The starting design was a 126-residue nanobody modelled against a glycerophosphodiester phosphodiesterase family protein from Actinomycetes, possibly a single domain of it. Its CDR3 lay along a target strand, with CDR1 and CDR2 contributing nearby. Nothing was measured at the bench: all structures and effects on binding were computed. Residues are numbered sequentially along each chain, not by an antibody scheme.

Target: NAAAINDPMIGALMVGATIVSPRYQLVTGKPYADHAHSLGLRVIPWTVDDAAAMREQIADGVDGIITDYPTLLRGVLAELGMPLPFAYHRN

Starting design: QVQLVESGGGLVQPGGSLRLSCAASGSYFSIVSYGWYRQAPGKQRELVAHISFDGRIKYADSVKGRFTISRDNAKNTVYLQMNSLKPEDTAVYYCNEDSRNVVPLVPDLPLEYNSWGQGTQVTVSS

Modelled complex:
Amino acid sequence: NAAAINDPMIGALMVGATIVSPRYQLVTGKPYADHAHSLGLRVIPWTVDDAAAMREQIADGVDGIITDYPTLLRGVLAELGMPLPFAYHRN
Amino acid sequence: QVQLVESGGGLVQPGGSLRLSCAASGSYFSIVSYGWYRQAPGKQRELVAHISFDGRIKYADSVKGRFTISRDNAKNTVYLQMNSLKPEDTAVYYCNEDSRNVVPLVPDLPLEYNSWGQGTQVTVSS
């Protein structure tokens, strides 16, 4: 389905998923996450690797972030006064 | 909640082949990374092969050219094709789900960090 290929939210709904993982450039404002939430979906964009983009995605209401730099993101969360996620296990 | 189930182990002659499967249950398969590790009796668990959420692949030097890791997002399954098996490949092989690239921002996002399967025995003996 061409619409499902071009719209990750439609794709997620068609397969019964509870998470949509768009490339972060598609999350251009709070309305994207608000719409996903109204459909029962969590939003976890990829791949957000710079602090400015992280701040924008957080402000836009995403539920998680896929990043190559989770330590950078933890720093951003600390600067914003947000609760840090559960500690990552070190093995 | 993620459950990982390995299968495909067994007894094989040197030079033989086996294909291990790891069936993952859960909604996060396509956004997390997976690894195969092995542990022989009395030894430390060691990485054998790793495949990232975006398809990047890494192998231990001892298995390069002989083992191939792959993933099938449609089946939520990770594979390890093991060719040219040697007695030193004898071990319990474990599947690992690696979610370290996924950082939750809400407390109720259900991610388990560093999840492991039960293991499957591979024995290479003449």

Binder residues N101, V103 and L105 made backbone hydrogen bonds with target T67, I65 and D63, respectively. The binder's I31, F53 and V102 gathered around target I66, while its Y28, L109 and Y113 rested against target I19, I44 and Y88. Salt bridges joined binder R56 to target D68 and binder D108 to target R42. This was the first parent sequence, and a parent was replaced only when a design made from it did better.

The first design carried S27->A + L105->R + Y113->K. S27 had grazed target T18 and I19, L105 had nestled among target V62, D63, G64, I65 and L77, and Y113 had met target Y88. It came out far behind in the prediction, and no reliable binding pose was found. A charge in leucine's largely nonpolar site was a plausible cause, although the substitutions were not separated.

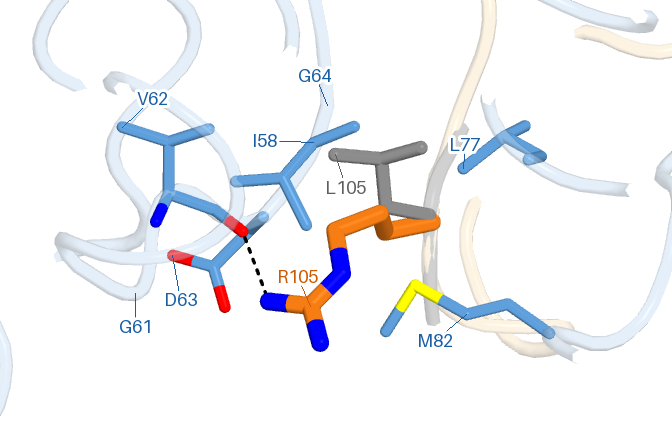
L105->R near target V62, D63 and L77, with the old side chain in gray, the new one in orange and target residues in blue. Each close-up shows one of several predicted models, with close polar atoms joined by dashes; some don't hold up in repeat predictions, and the text doesn't count them.

P104->A changed a CDR3 proline that lightly touched target D63, G64 and P85. The substitution was predicted to be tolerated, without gain, and the parent sequence was kept. Alanine still brushed D63 and G64, suggesting that a small side chain could stand in for the ring.

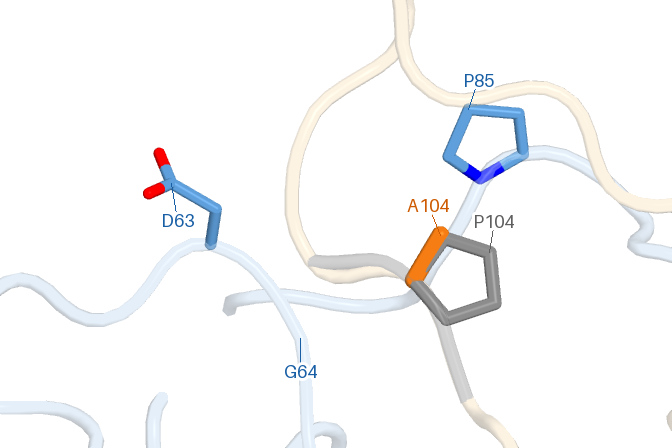
P104->A beside target D63, G64 and P85.

E112->G removed a CDR3 side chain that had no consistent contact with the target. Predicted binding was stronger, and this design became the parent sequence. Glycine made no contact either, while binder R56 lost its salt bridge to target D68 and binder N101 its side-chain hydrogen bond to target T67. The contacts did not explain the gain; glycine may have let the loop bend more easily.

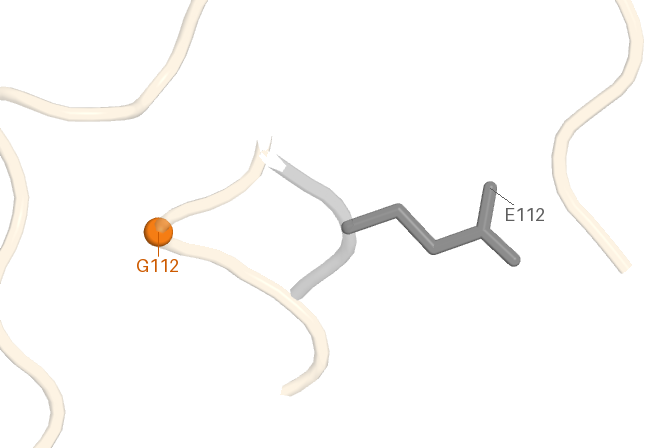
E112->G, with the old binder laid onto the new pose and no target residue close enough to draw.

In Y34->H + F53->R, the CDR1 tyrosine had lacked a target partner, whereas the CDR2 phenylalanine had lain against target W46 and I66. The pair was predicted to be advantageous and was carried forward. H34 remained out of contact, and R53 met the same two residues. Arginine's long stem and flat charged end can both lie against an aromatic ring, which may have suited W46, but either substitution could have supplied the benefit.

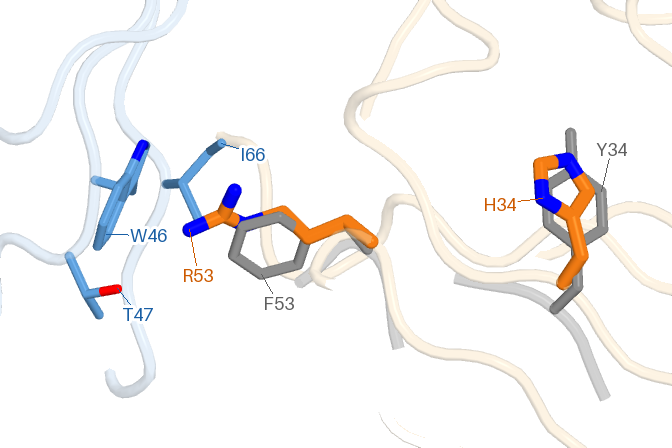
Y34->H + F53->R with target W46, T47 and I66.

Next came I31->Y + P104->N + G112->A. In the parent sequence, I31 of CDR1 touched target I19 and I44, P104 skimmed target D63 and G64, and G112 had no partner. Predicted binding was much weaker, and the design was dropped. The nanobody shifted: Y31 met target W46, which binder R53 left while gaining a salt bridge to target D68. N104 made only glancing contacts, and A112 reached target Y88. The bulky tyrosine may have displaced R53, though its share of the loss was not isolated.

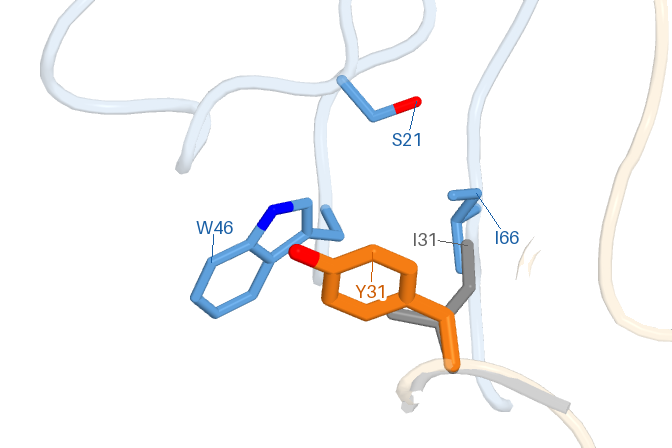
I31->Y near target S21, W46 and I66, with the old binder laid onto the new pose.

L105->Y + S115->Y altered the leucine lodged between the target's V62 to I65 stretch and its helical L77, along with a CDR3 serine outside the interface. This design fell far behind the parent sequence in the prediction. Y105 kept the backbone bond to target D63, hydrogen-bonded to the backbone of V62 and reached M82, but lost I65. Y115 made no contact, and binder L109 left target I44. The ring was probably a poor fit for leucine's space.

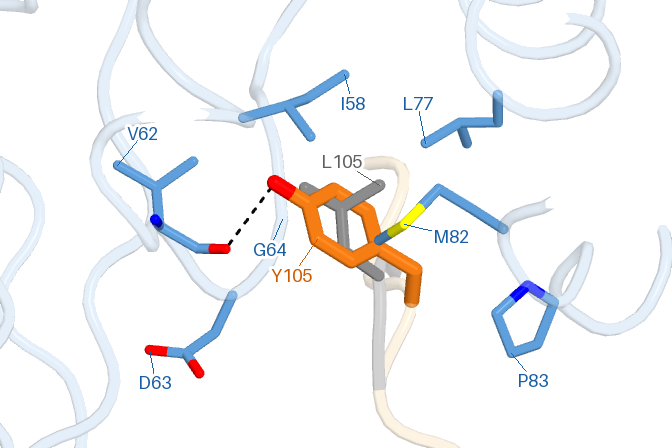
L105->Y among target V62, D63, L77 and M82.

S27->L + V103->I + L109->R replaced a serine just touching target T18, a valine seated on target P70 and L73, and a leucine against target I44. The combination was predicted to be severely damaging. In a shifted pose, L27 grazed target I19, I103 exchanged target P70 for Y88, and R109 lay beside target R42. Repulsion between the arginines and crowding by isoleucine's extra carbon were both possible causes.

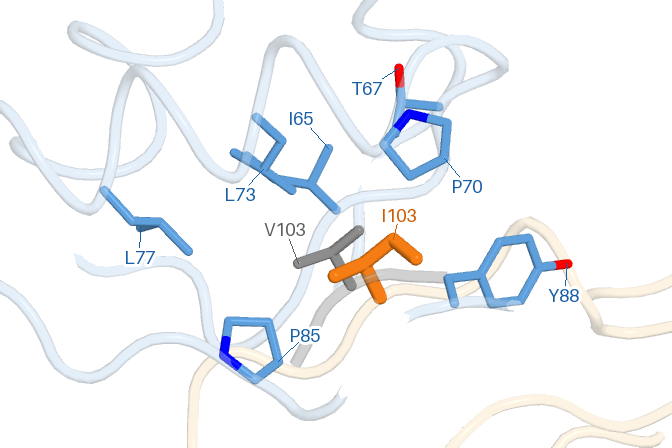
V103->I with target I65, P70, L73 and Y88.

The same parent sequence received I31->M + L105->K + S115->T. I31 had contacted target I19 and I44, L105 had filled its site by target I65 and L77, and S115 had no partner. Predicted binding weakened greatly. M31 retained its neighbours and T115 gained none. K105 hydrogen-bonded to the target backbone at V62 and D63 but gave up I65 and L77, while binder V106 and L109 lost their contacts. Poorer nonpolar packing along CDR3 seemed a likely contributor.

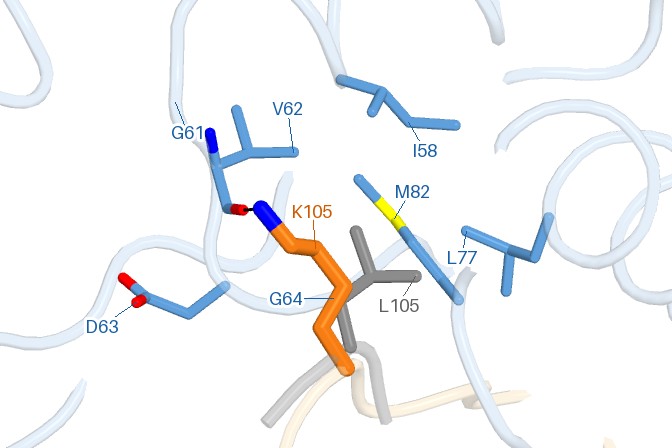
L105->K among target V62, D63, L77 and M82.

I57->T changed a CDR2 residue with no regular target contact. The design came out level in the prediction and was not adopted. Threonine also stayed clear of the target, which probably explained why the added polarity mattered little.

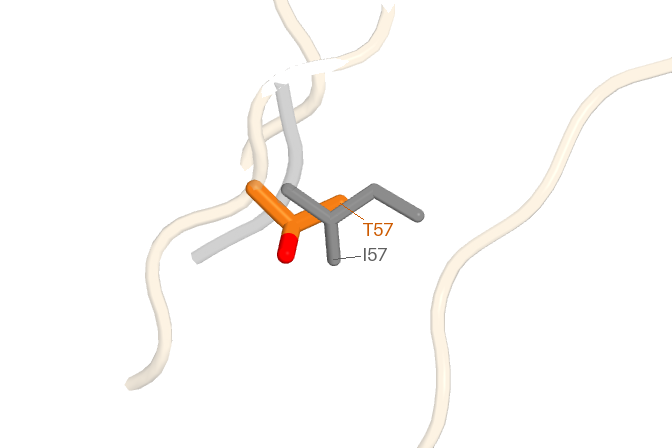
I57->T, with no target residue near enough to draw.

S115->D put a negative charge at a CDR3 position that had not engaged the target. Predicted binding was essentially unchanged, so the parent sequence stood. Aspartate found no partner, and a new contact between binder Y113 and target R90 brought no evident benefit.

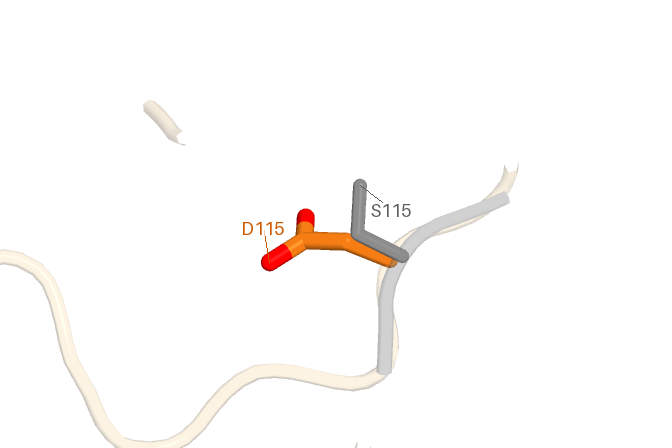
S115->D, with no target residue within drawing range.

D108->E lengthened the CDR3 acid that held target R42 through a salt bridge and a backbone hydrogen bond. It was predicted to be tolerated, but offered no advantage and was not kept. Glutamate lay against R42 with neither bond, suggesting that they contributed little overall, as often happens when water competes for polar groups.

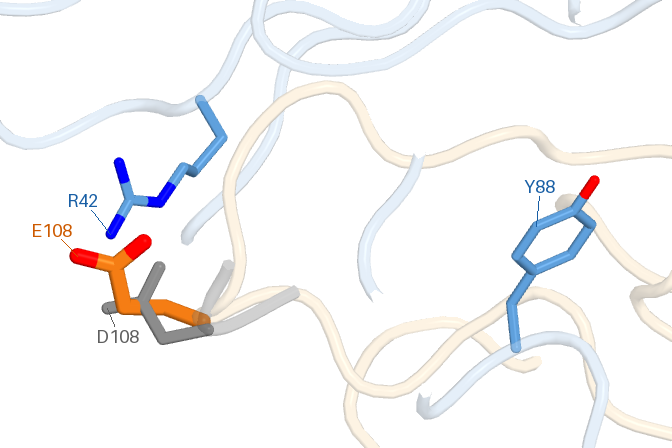
D108->E beside target R42 and Y88.

V32->N + P110->N + L111->V combined a CDR1 substitution with two in CDR3. Of the old residues, only L111 had reached the target, brushing I44. The design came out ahead in the prediction and became the parent sequence. None of the new residues held a lasting target contact, so the interface offered no direct explanation. An effect on loop shape was possible, but no single substitution could be credited.

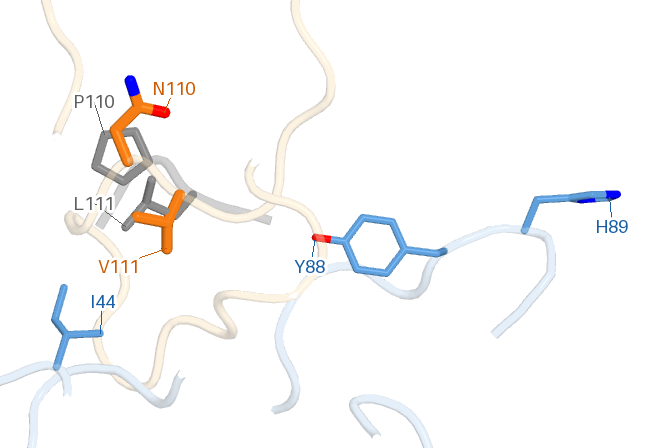
P110->N + L111->V with target I44, Y88 and H89.

V103->Y put an aromatic ring in place of the valine resting on the target's helical P70 and L73. Predicted binding was far weaker than for the new parent sequence. Tyrosine kept those neighbours and the backbone bond to target I65, and added T67 and Y88, but the pose moved. The site apparently could not take the ring without displacing the nanobody, so more contact did not mean a better fit.

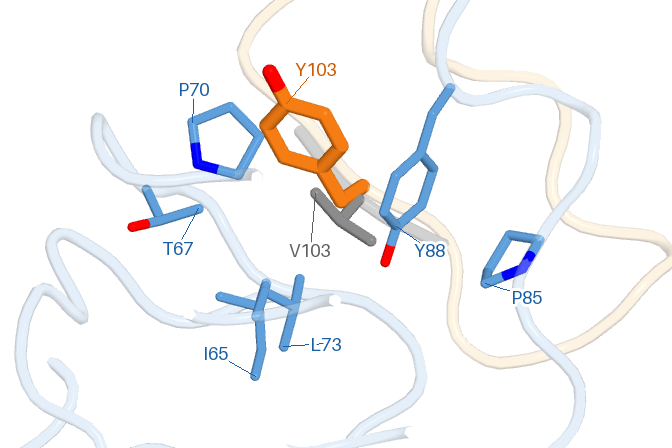
V103->Y with target T67, P70, L73 and Y88.

V103->F + P104->M + L105->T rewrote the middle of CDR3, where V103 had met target P70 and L73, P104 target P85, and L105 the site lined by target I65 and L77. This was predicted to be highly damaging. The backbone bonds survived, but the pose shifted. F103 spread onto target T67 and P85, M104 turned toward target R42 and I44, and T105 lost I65 and L77. Binder V106 and L109 also disengaged. Excess bulk at the first two positions may have compounded a lack of reach at the third.

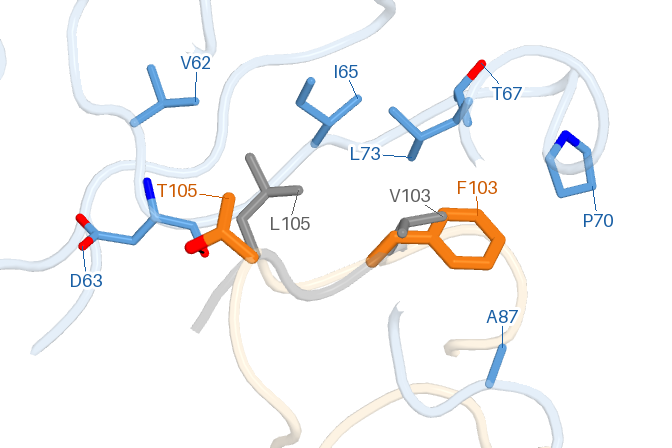
V103->F + L105->T with target D63, I65, P70 and L73.

I31->T changed the CDR1 isoleucine that, in this parent sequence, lay against target I19 and I66. The design came out far behind in the prediction. Threonine touched the same residues, so the contacts alone did not account for the loss. Being smaller and bearing a hydroxyl, it probably covered these nonpolar side chains less well.

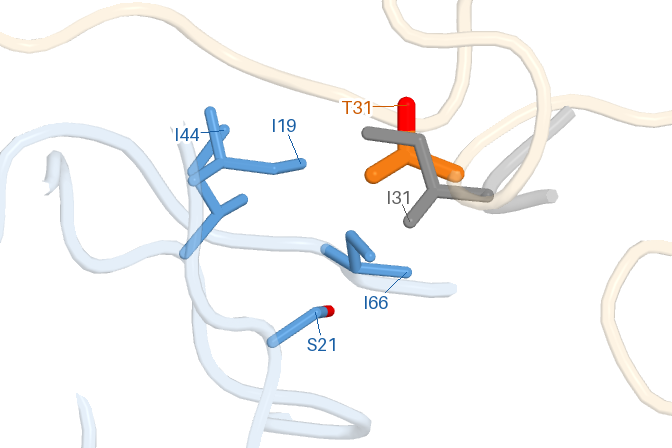
I31->T among target I19, S21, I44 and I66.

L105->N exchanged the leucine contacting target V62 to I65 and L77 for a polar residue of similar size. Predicted binding was weaker, and leucine was retained. Asparagine kept the backbone bond to target D63 and added a hydrogen bond to the backbone of V62, but nestled only against D63. As a lone substitution, it indicated that an extra hydrogen bond did not repay the lost nonpolar contact.

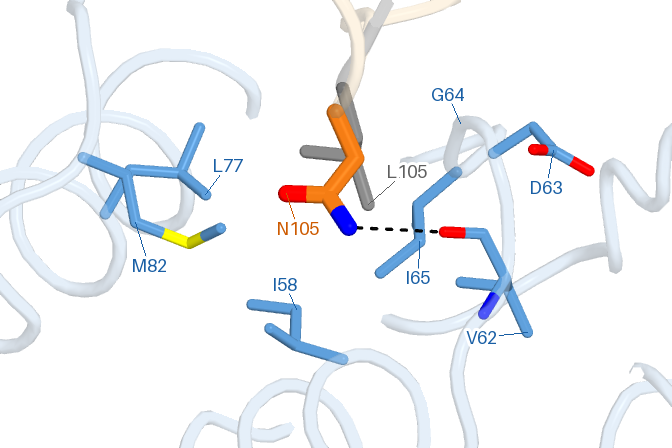
L105->N among target V62, D63, I65 and L77.

L105->H + L109->E replaced both that leucine and the one lying on target I44. The pair was predicted to be very damaging, and the nanobody could not be placed with confidence. Glutamate might have been expected to suit nearby target R42, but removing two hydrophobic side chains together probably outweighed any attraction.

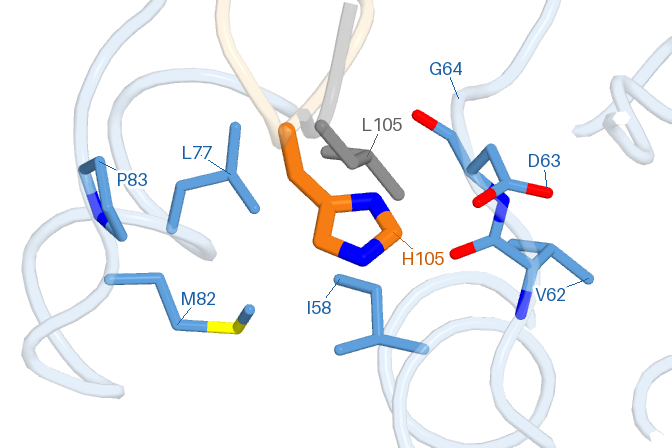
L105->H near target V62, D63, L77 and M82.

P104->L enlarged the residue between binder V103 and L105, a proline that rested on target P85. In the prediction, this design trailed the parent sequence by a wide margin. Leucine contacted target I44 instead, while binder L109 lost I44 and binder L105 lost target I65. Since alanine had been tolerated in an earlier parent, added bulk was a likelier cause than loss of the ring.

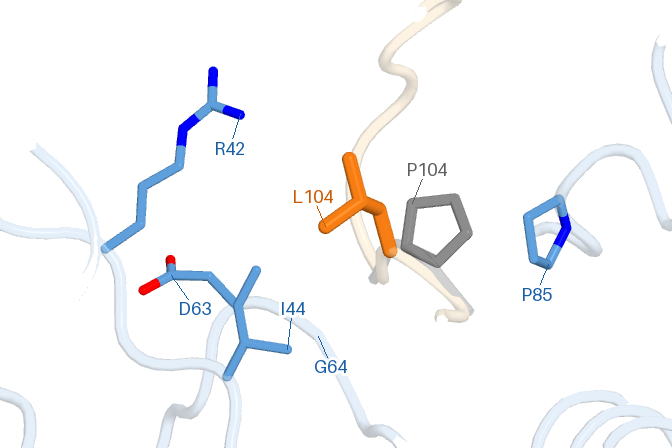
P104->L with target R42, I44, D63 and P85.

N101->S shortened a CDR3 residue whose backbone paired with that of target T67. Predicted binding stayed about the same, and the substitution was not carried forward. Serine made the same bond, consistent with an interaction that depended little on the side chain.

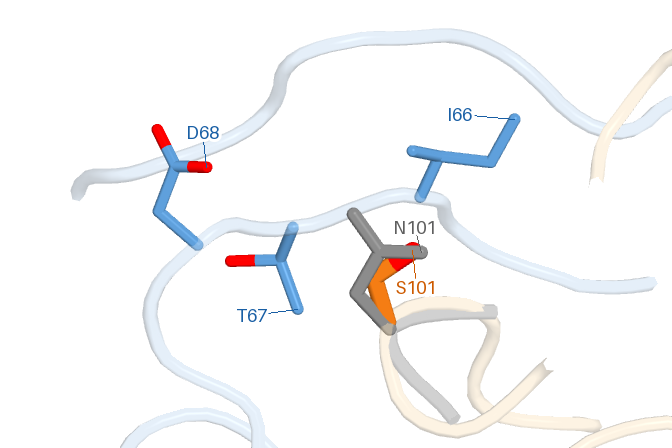
N101->S beside target I66, T67 and D68.

The best design overall carried V32->N + Y34->H + F53->R + P110->N + L111->V + E112->G. It came out far ahead of the starting design in the prediction, with a confidently modelled interface.

Final design: QVQLVESGGGLVQPGGSLRLSCAASGSYFSINSHGWYRQAPGKQRELVAHISRDGRIKYADSVKGRFTISRDNAKNTVYLQMNSLKPEDTAVYYCNEDSRNVVPLVPDLNVGYNSWGQGTQVTVSS

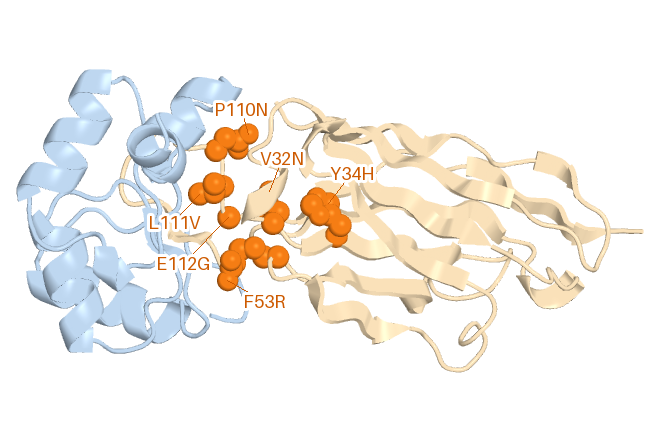
The final complex, with the target in pale blue, the binder in pale orange and side chains that differ from the start as orange spheres.

Against this target, the predictions favored a CDR3 whose backbone paired with target T67, I65 and D63 through binder positions 101, 103 and 105, supported by closely fitted aliphatic side chains. The clearest preferences were a compact valine at 103 against target P70 and L73, leucine at 105 reaching target I65 and L77, and isoleucine at 31 over target I19 and I66. Binder position 104 was best kept small, as proline or alanine. Leucine at 109 against target I44 also appeared useful, although it was never changed alone, and arginine at 53 was compatible with target W46.

Binder positions 57, 101, 108 and 115 accepted the single substitutions tried, and the advantageous designs mostly altered residues with little or no target contact. The predictions therefore favored varying the surroundings while preserving the nonpolar core of the interface. They argued against bulk at 103 or 104, a small polar residue at 31, polar, charged or aromatic replacements at 105 and, less certainly, a charge at 109.